A lysine on a loop of the target, a cupin domain-containing protein from a Betaproteobacteria bacterium, stood out in this site: the starting antibody Fv met it through charge, side-chain packing and a backbone hydrogen bond. All structures and changes in binding described here were computed, not measured.

Target sequence: MEAVKDASHLYEVERRATHAERPGFRINEIQISSNQKVPWHYHNNVQDTFYVLRGTIRIFLRDPKEEVRLGPGETFSVRPKRSHLVVNGGDTSATFLVLQGIGEYDFVPLT

Starting design: VH: QITLKESGPTLVKPTQTLTLTCTFSGFSFTDVLSMDSWIRQPPGKALEWLALIYSDDDKKNNPSLKSRLTVTKDTSKNQVVLTMTNMDPVDTATYYCARGGFFSMFAYWGQGTLVTVSS VL: DIQMTQSPSSLSTSVGDRVTITCRASQGISKDLAWYQQKPGKAPKLLIYEASKLQSGVASRFSGSGSGTDFTFTISSLQPEDVATYFCQQDYIKPFTFGQGTKLEIK

Here is the predicted structure of the unmutated complex.
């Protein structure tokens, strides 16, 4: 799949907000319902850092295989080029920040 | 009640291209954590993983077979297809398709099809 | 590539005996190891996944343990229908790799 610069049309969320955006760096807030997800993808240049605000998320990663569960205040970082999937870890909405950088943002969907 | 069945030729000549089809029957595991693989077993030898295709259409091949392998998926026909080029007698094996999830790899297997490569 | 080494390569024992098979990975694979049973002319059957979790429909006499590099598969009381080849497989990192197998026979 080809990289895109704006992934907002590739998956549905309950709410999305941008808190900061500069060349090579951004902070987005994402809220997902219990049945919404950020689909399998990777980034060519940026590291993702997830910071959970409310609820829980599960992050599935490939190569190597890894699963991480995050609750409020917990963080996890995904290096560039590592494929990952983010799902809600519970029955209520989950809200998290995605701190992305340093590097040129893209989103490479695997579908 | 997922079942898998391999189909294709059972005899191939050296240098020819092998095409095998795995057909799924019943309701499929179409979750984001599933994958479909081709695995072969030469007579009397260990299993060798060949390739996979994820539910999101991402694909991985065993690097030991380089670019000889192509795996594709046709969801409208419930099929996964393996193409393997430049067959050689050492490629004689029973070929299996299999389906697994993120944790339970490989929970479902086809019955296998023996492919003999000889002149 | 991660090499999977099984021990023993073959085993002959009696109905009712406890059977133990080991599998060693050439590098750490966490708990990402599966055990399969294969009877002649048949496809492999998944018995154990994630090192220790029993697959649905598999008899409780089968078990697995371990993490990292050293893994153990156990049949608590061998039954006549357990005559087969058993092998491990890592699913931690591609290419996925299999052990060479352990042929289990009854005396």
């Amino acid at each position: 799949m080809e990289a895109v610069k704006d992934a907002s049309h590739l998956y549905e969320v309950e709410r999305r907000a941008t808190h900061a955006e500069r060349p090579g760096f951004r902070i987005n807030e994402i809220q997902i319902s219990s049945n919404q997800k950020v689909p399998w993808h990777y980034h060519n240049n940026v590291q993702d850092t997830f910071y959970v605000l409310r609820g829980t998320i599960r992050i599935f990663l490939r190569d190597p295989k890894e699963e991480v569960r995050l609750g409020p205040g917990e963080t996890f970082s995904v290096r560039p080029k590592r494929s990952h999937l983010v799902v809600n870890g519970g029955d209520t909405s989950a809200t998290f920040l995605v701190l992305q950088g340093i590097g040129e943002y893209d989103f490479v969907p695997l579908t | 009640q997922i079942t898998l069945k391999e189909s294709g030729p059972t005899l191939v000549k050296p240098t020819q291209t092998l095409t095998l089809t795995c057909t799924f029957s019943g309701f499929s595991f179409t979750d984001v954590l599933s994958m479909d693989s081709w695995i072969r077993q030469p007579p009397g030898k260990a299993l060798e993983w060949l390739a996979l295709i994820y539910s999101d259409d991402d694909k991985k091949n065993n690097p030991s077979l380089k670019s000889r392998l192509t795996v594709t998926k046709d969801t409208s026909k419930n099929q996964v297809v393996l193409t393997m080029t430049n067959m050689d007698p050492v490629d004689t094996a029973t070929y299996y398709c299999a389906r697994g999830g993120f944790f339970s790899m490989f929970a479902y297997w086809g019955q296998g099809t023996l492919v003999t490569v000889s002149s | 590539d991660i090499q999977m080494t099984q021990s023993p390569s073959s085993l002959s024992t009696s109905v009712g005996d406890r059977v133990t098979i080991t599998c060693r990975a050439s590098q750490g694979i966490s708990k990402d190891l599966a055990w399969y049973q294969q009877k002649p002319g048949k496809a492999p059957k998944l018995l154990i996944y994630e090192a220790s979790k029993l697959q649905s429909g598999v008899a409780s006499r089968f078990s697995g343990s371990g993490s990292g590099t050293d893994f153990t598969f156990t049949i608590s009381s061998l039954q006549p229908e357990d005559v087969a080849t058993y092998f491990c497989q890592q699913d931690y990192i591609k290419p996925f790799t299999f052990g060479q197998g352990t042929k289990l026979e009854i005396k």

Numbering runs sequentially along each chain. Binder residues are marked VH or VL, and unmarked residues belong to the target.

At the start, that lysine, K65, formed salt bridges with VL D32 and VL D91. On the same loop, R62 paired with VH D56 and VH D58, D63 paired with VL K94, and P64 lay against VL Y92. VH L33, VH F102 and VH F103 gathered around F60 on the adjoining strand.

Trial 1 made VH K60R in CDR-H2, and computationally this variant compared favorably with the start. The lysine had only grazed D63, whereas the arginine formed a salt bridge with it, perhaps through its longer reach and broader charged group. The mutation was carried forward.

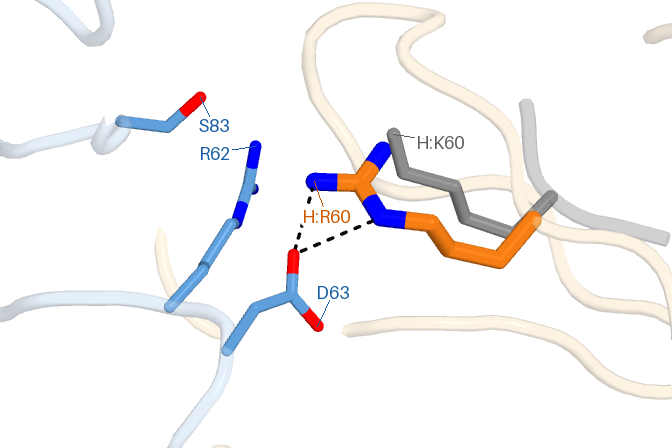
VH K60R is shown near R62, D63 and S83, with the old side chain in gray, the new one in orange and target residues in blue. These views use one predicted model apiece and draw its polar contacts as dashes; some don't hold up in repeat predictions, and the text doesn't count them.

In trial 2, VH F103W in CDR-H3 seemed not to matter for predicted binding and was not kept. The phenylalanine had rested against F60 and E67. The tryptophan lay along K65, E66 and E67, with a hydrogen bond to E67 and a backbone hydrogen bond to K65. Losing its F60 contact and the salt bridge between VL D32 and K65 may have offset these gains.

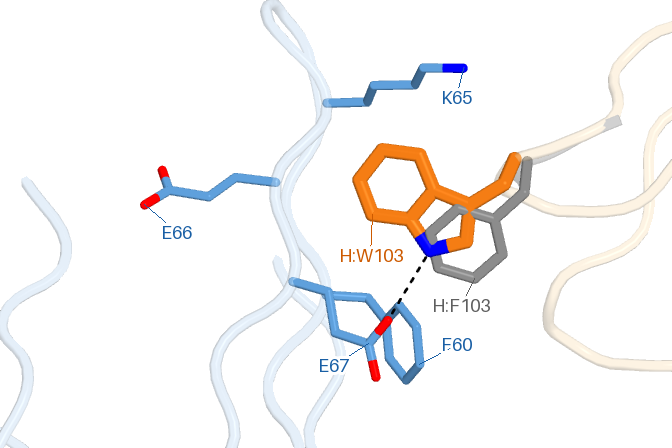
VH F103W is shown with F60, K65, E66 and E67.

Trial 3 tested VH F102I in CDR-H3, which, all told, was predicted to bind far more weakly than the best design so far. The phenylalanine had touched F60, L61, K65 and E66 and made a backbone hydrogen bond to K65. With isoleucine the complex could not be modelled reliably, suggesting that a short, branched side chain substituted poorly for the flat ring.

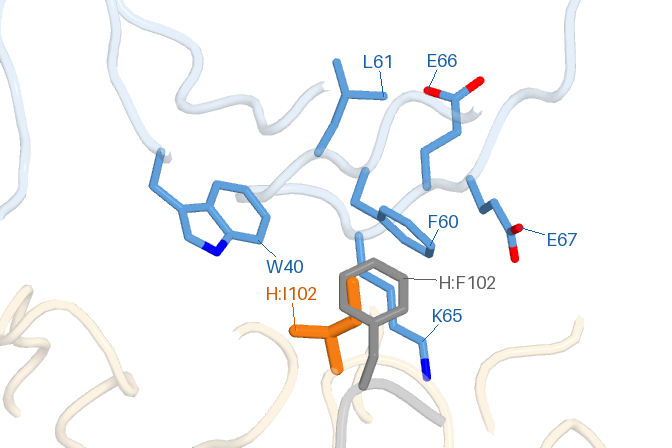
VH F102I is shown among W40, F60, L61, K65 and E66.

With VH R60Y, in trial 4, affinity was expected to hold steady, and the arginine stayed. Tyrosine gave up the salt bridge to D63 and found no lasting contact of its own, but VL I93 and VL K94 made new contacts with D63. The bridge thus appeared dispensable, possibly because VL compensated, and may not fully explain the gain in trial 1.

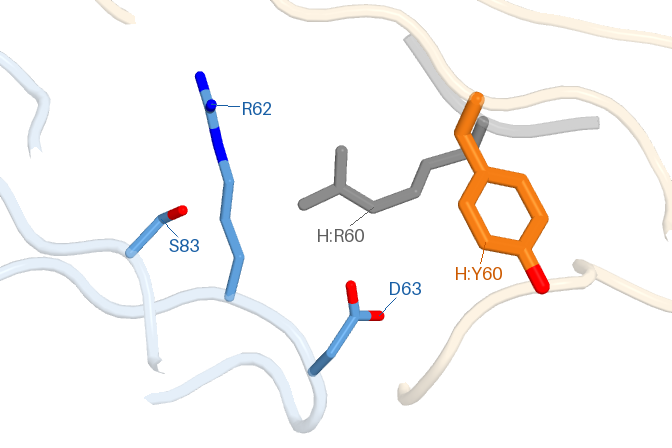
VH R60Y is shown near R62, D63 and S83.

Trial 5 combined VH D56L in CDR-H2 with VL I93W in CDR-L3, and the prediction was that this variant might well bind far less tightly than the best design so far. The aspartate had paired with R62 while fitting against W40, L110 and T111. Leucine lost the charge pairing and only brushed those neighbors, while the tryptophan gained packing against D63 and P64. Loss of the aspartate was the likelier cause, although neither mutation was tested alone.

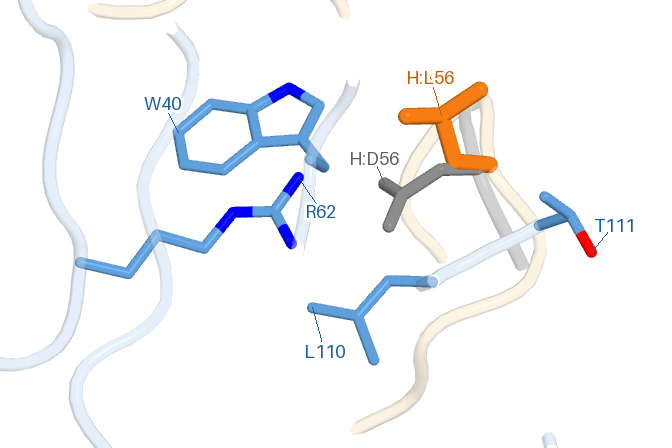
VH D56L is shown with W40, R62, L110 and T111.

In trial 6, VH D56F together with VH F103V was computed to be highly unfavorable for binding. No dependable structure emerged, so the new contacts were unknown. The pair removed both an acidic partner of R62 and a ring that had covered F60 and E67, and either loss could have contributed.

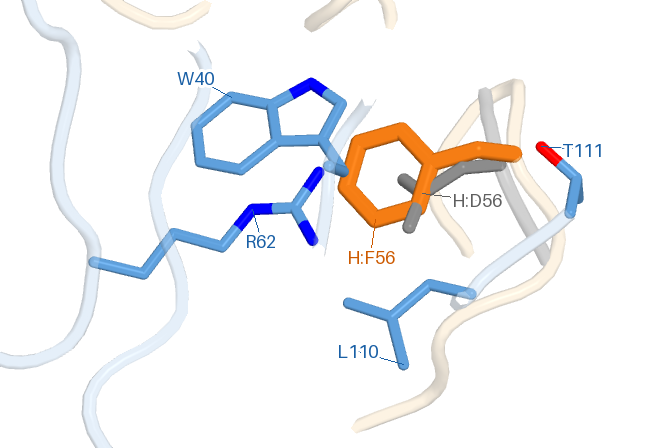
VH D56F is shown near W40, R62, L110 and T111, with the variant laid onto the earlier design's pose.

Trial 7 introduced VH F102K, which computationally bound much less well than the best design so far. The Fv could not be placed on the target with confidence. Lysine removed the aromatic surface facing F60 and would have brought a positive charge close to K65, both plausible penalties.

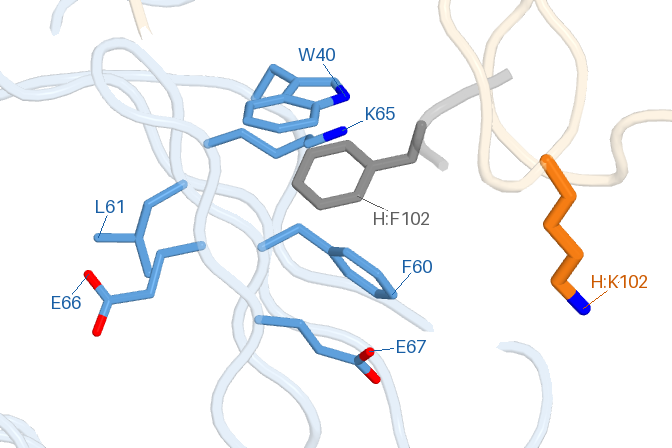
VH F102K is shown near F60, L61, K65 and E66, with the variant superimposed on the earlier design's pose.

In trial 8, VH Y54H in CDR-H2 together with VH F102Y seemed to leave predicted binding about the same, and neither was retained. Histidine preserved the packing against R62 and added a hydrogen bond to it. The new tyrosine stayed against F60 and K65 and hydrogen-bonded to the backbone of L61 and E66, while VL gained contacts with D63. The added bonds may only have repaid the cost of removing polar groups from water.

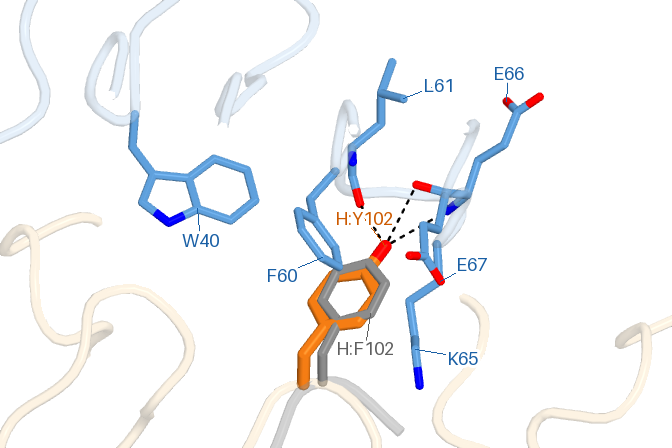
VH F102Y is shown with F60, L61, K65 and E66.

Trial 9 tested VH F102L, and overall the variant was predicted to bind more weakly. Leucine still reached F60 and K65 and kept the backbone hydrogen bond, but it no longer met L61 or E66. VH F103 picked up contacts with K65 and E66, apparently without making up for the missing ring.

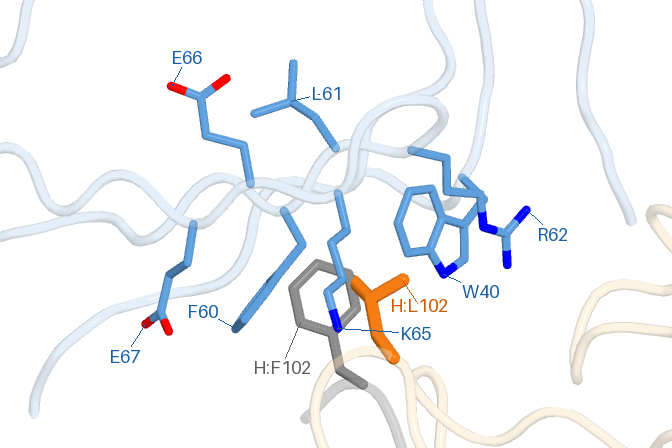
VH F102L is shown with F60, L61, R62, K65 and E66.

With VL Y92K in CDR-L3, in trial 10, affinity was expected to rise. The tyrosine had simply leaned on P64. Lysine kept that contact and hydrogen-bonded to the backbone of K65, including through its own main chain. VL D91 also settled against K65, while VH D58 lost contact with L110. The benefit probably came from a closer fit to the loop backbone, since the lysine formed no salt bridge. It joined VH K60R in the best design so far.

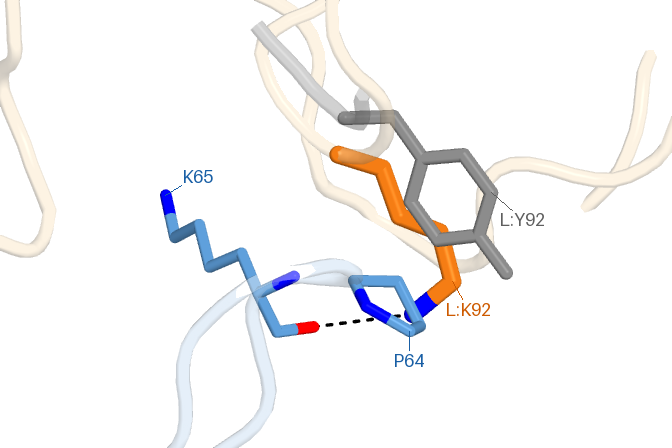
VL Y92K is shown beside P64 and K65.

Trial 11 paired VH F102L with VH M105G, both in CDR-H3, and modelling indicated that the variant might well bind less tightly than the best design so far. Leucine now lay against W40 and K65, without the phenylalanine's contacts to F60 and E66. VH position 105 had no stable target contact before or after. The result resembled that for leucine alone, leaving the glycine's contribution unclear.

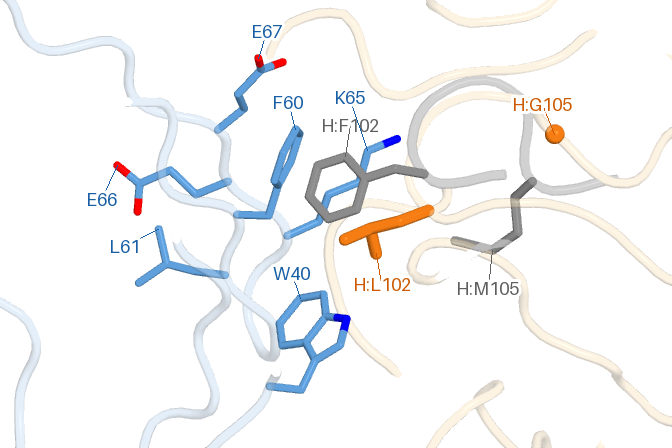
VH F102L and VH M105G are shown with W40, F60, K65 and E66.

In trial 12, VH F102W was computed to be unfavorable for binding. Tryptophan retained the phenylalanine's contacts and also reached W40, but VH F103 came away from F60 and E67, and VL D91 no longer packed against K65. The larger ring seemed to fit only at its neighbors' expense, and phenylalanine was kept.

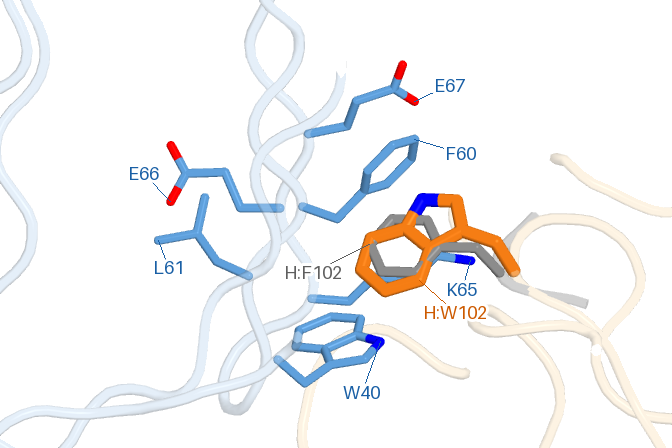
VH F102W is shown with W40, F60, K65, E66 and E67.

Trial 13 made VL D32N in CDR-L1, and computationally the variant compared very unfavorably with the best design so far. The aspartate had lain against K65 and formed a salt bridge with it; with asparagine, no reliable binding arrangement was found. Because the side chains are similar in size, the lost charge was the probable cause. The same bridge had disappeared without a net penalty in trial 2, although there the aspartate remained and other contacts formed.

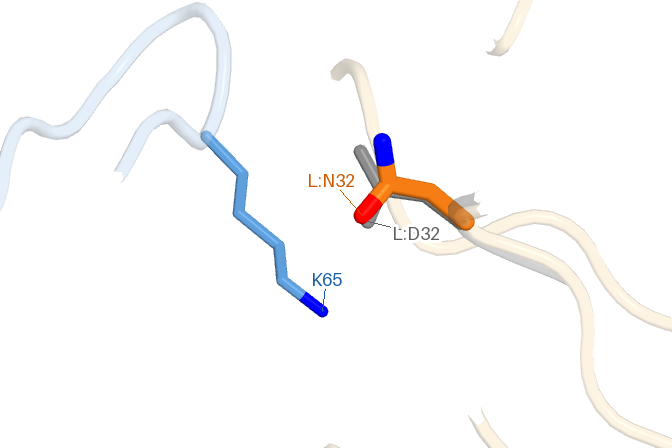
VL D32N is shown beside K65, with the variant laid onto the earlier design's pose.

In trial 14, VH Y54Q appeared to make little difference to predicted binding and was not adopted. Glutamine lost the tyrosine's contact with R62, and the Fv shifted on the target. VH D56 parted from W40 and R62, and VH V32 lost its backbone hydrogen bond to W40. In apparent compensation, VH D31 formed a salt bridge with R58, and VH V32 met F60 and V87.

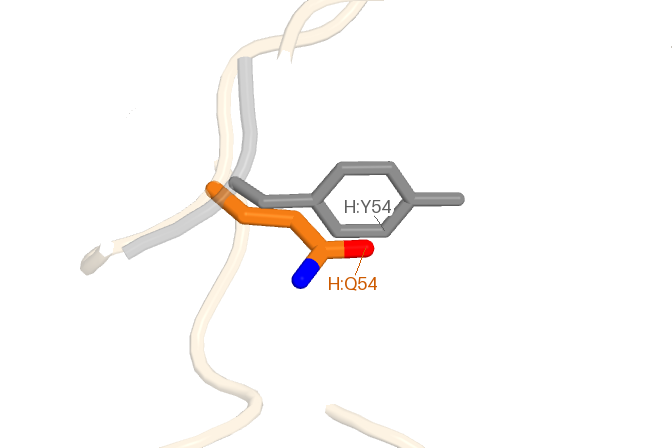
VH Y54Q is shown with the old binder laid onto the new pose.

Trial 15 combined VH D36I in CDR-H1 with VL I93Y in CDR-L3, giving a variant that was, on balance, predicted to bind more strongly. The tyrosine rested against P64, which the original isoleucine had scarcely reached. VH position 36 made no persistent target contact in either form, so any effect there was presumably indirect. Elsewhere, VH V32 gained packing against K37 and L85, and VH D58 against L110. Both mutations were kept, and their contributions could not be separated.

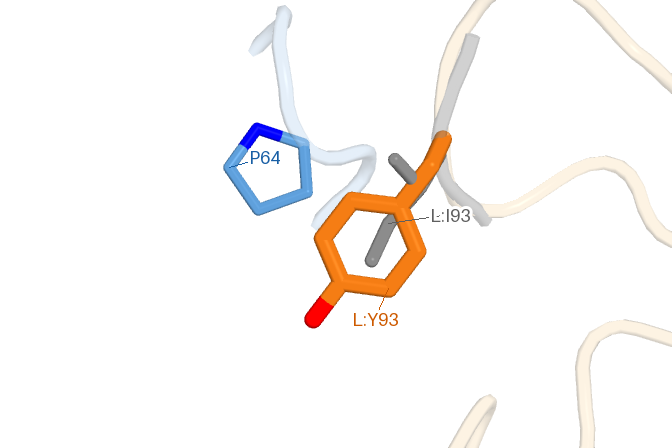
VL I93Y is shown beside P64.

The best design overall carried VH D36I, VH K60R, VL Y92K and VL I93Y. It was predicted to bind far better than the start, and its interface was modelled with confidence.

Final design: VH: QITLKESGPTLVKPTQTLTLTCTFSGFSFTDVLSMISWIRQPPGKALEWLALIYSDDDKRNNPSLKSRLTVTKDTSKNQVVLTMTNMDPVDTATYYCARGGFFSMFAYWGQGTLVTVSS VL: DIQMTQSPSSLSTSVGDRVTITCRASQGISKDLAWYQQKPGKAPKLLIYEASKLQSGVASRFSGSGSGTDFTFTISSLQPEDVATYFCQQDKYKPFTFGQGTKLEIK

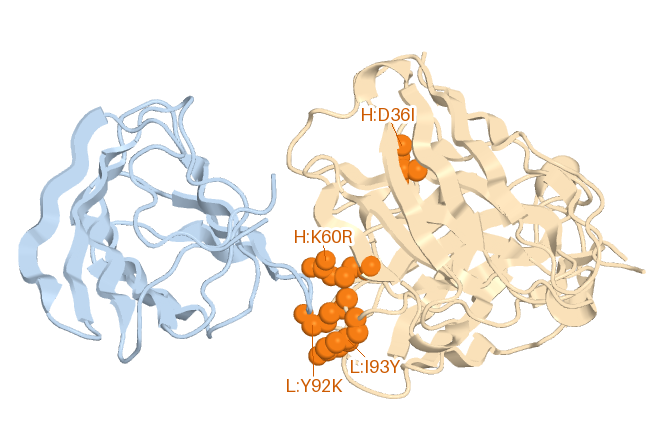
The whole final complex is shown with the target in pale blue, the binder in pale orange and the side chains that differ from the start as orange spheres.

Taken together, the predictions favored a binder that matched the charges of the loop from R62 to K65 and covered neighboring F60 with nonpolar side chains. That meant aspartates at VL 32 and VL 91 for K65, aspartates at VH 56 and VH 58 for R62, and lysine at VL 94 for D63, although of these only VL 32 was probed alone. At VH 102 they favored a six-membered aromatic ring: phenylalanine, or tyrosine when tested alongside VH Y54H. Lysine at VL 92 suited the loop backbone, and tyrosine at VL 93, against P64, was favored in combination with isoleucine at VH 36.

Other positions allowed more choice. Arginine was preferred to lysine at VH 60, with tyrosine doing about as well as arginine, while VH 103 accepted tryptophan and VH 54 accepted glutamine. The predictions argued against aliphatic, positively charged or oversized side chains at VH 102, against neutralizing VL D32 and, on the evidence of paired mutations only, against hydrophobic replacements for VH D56.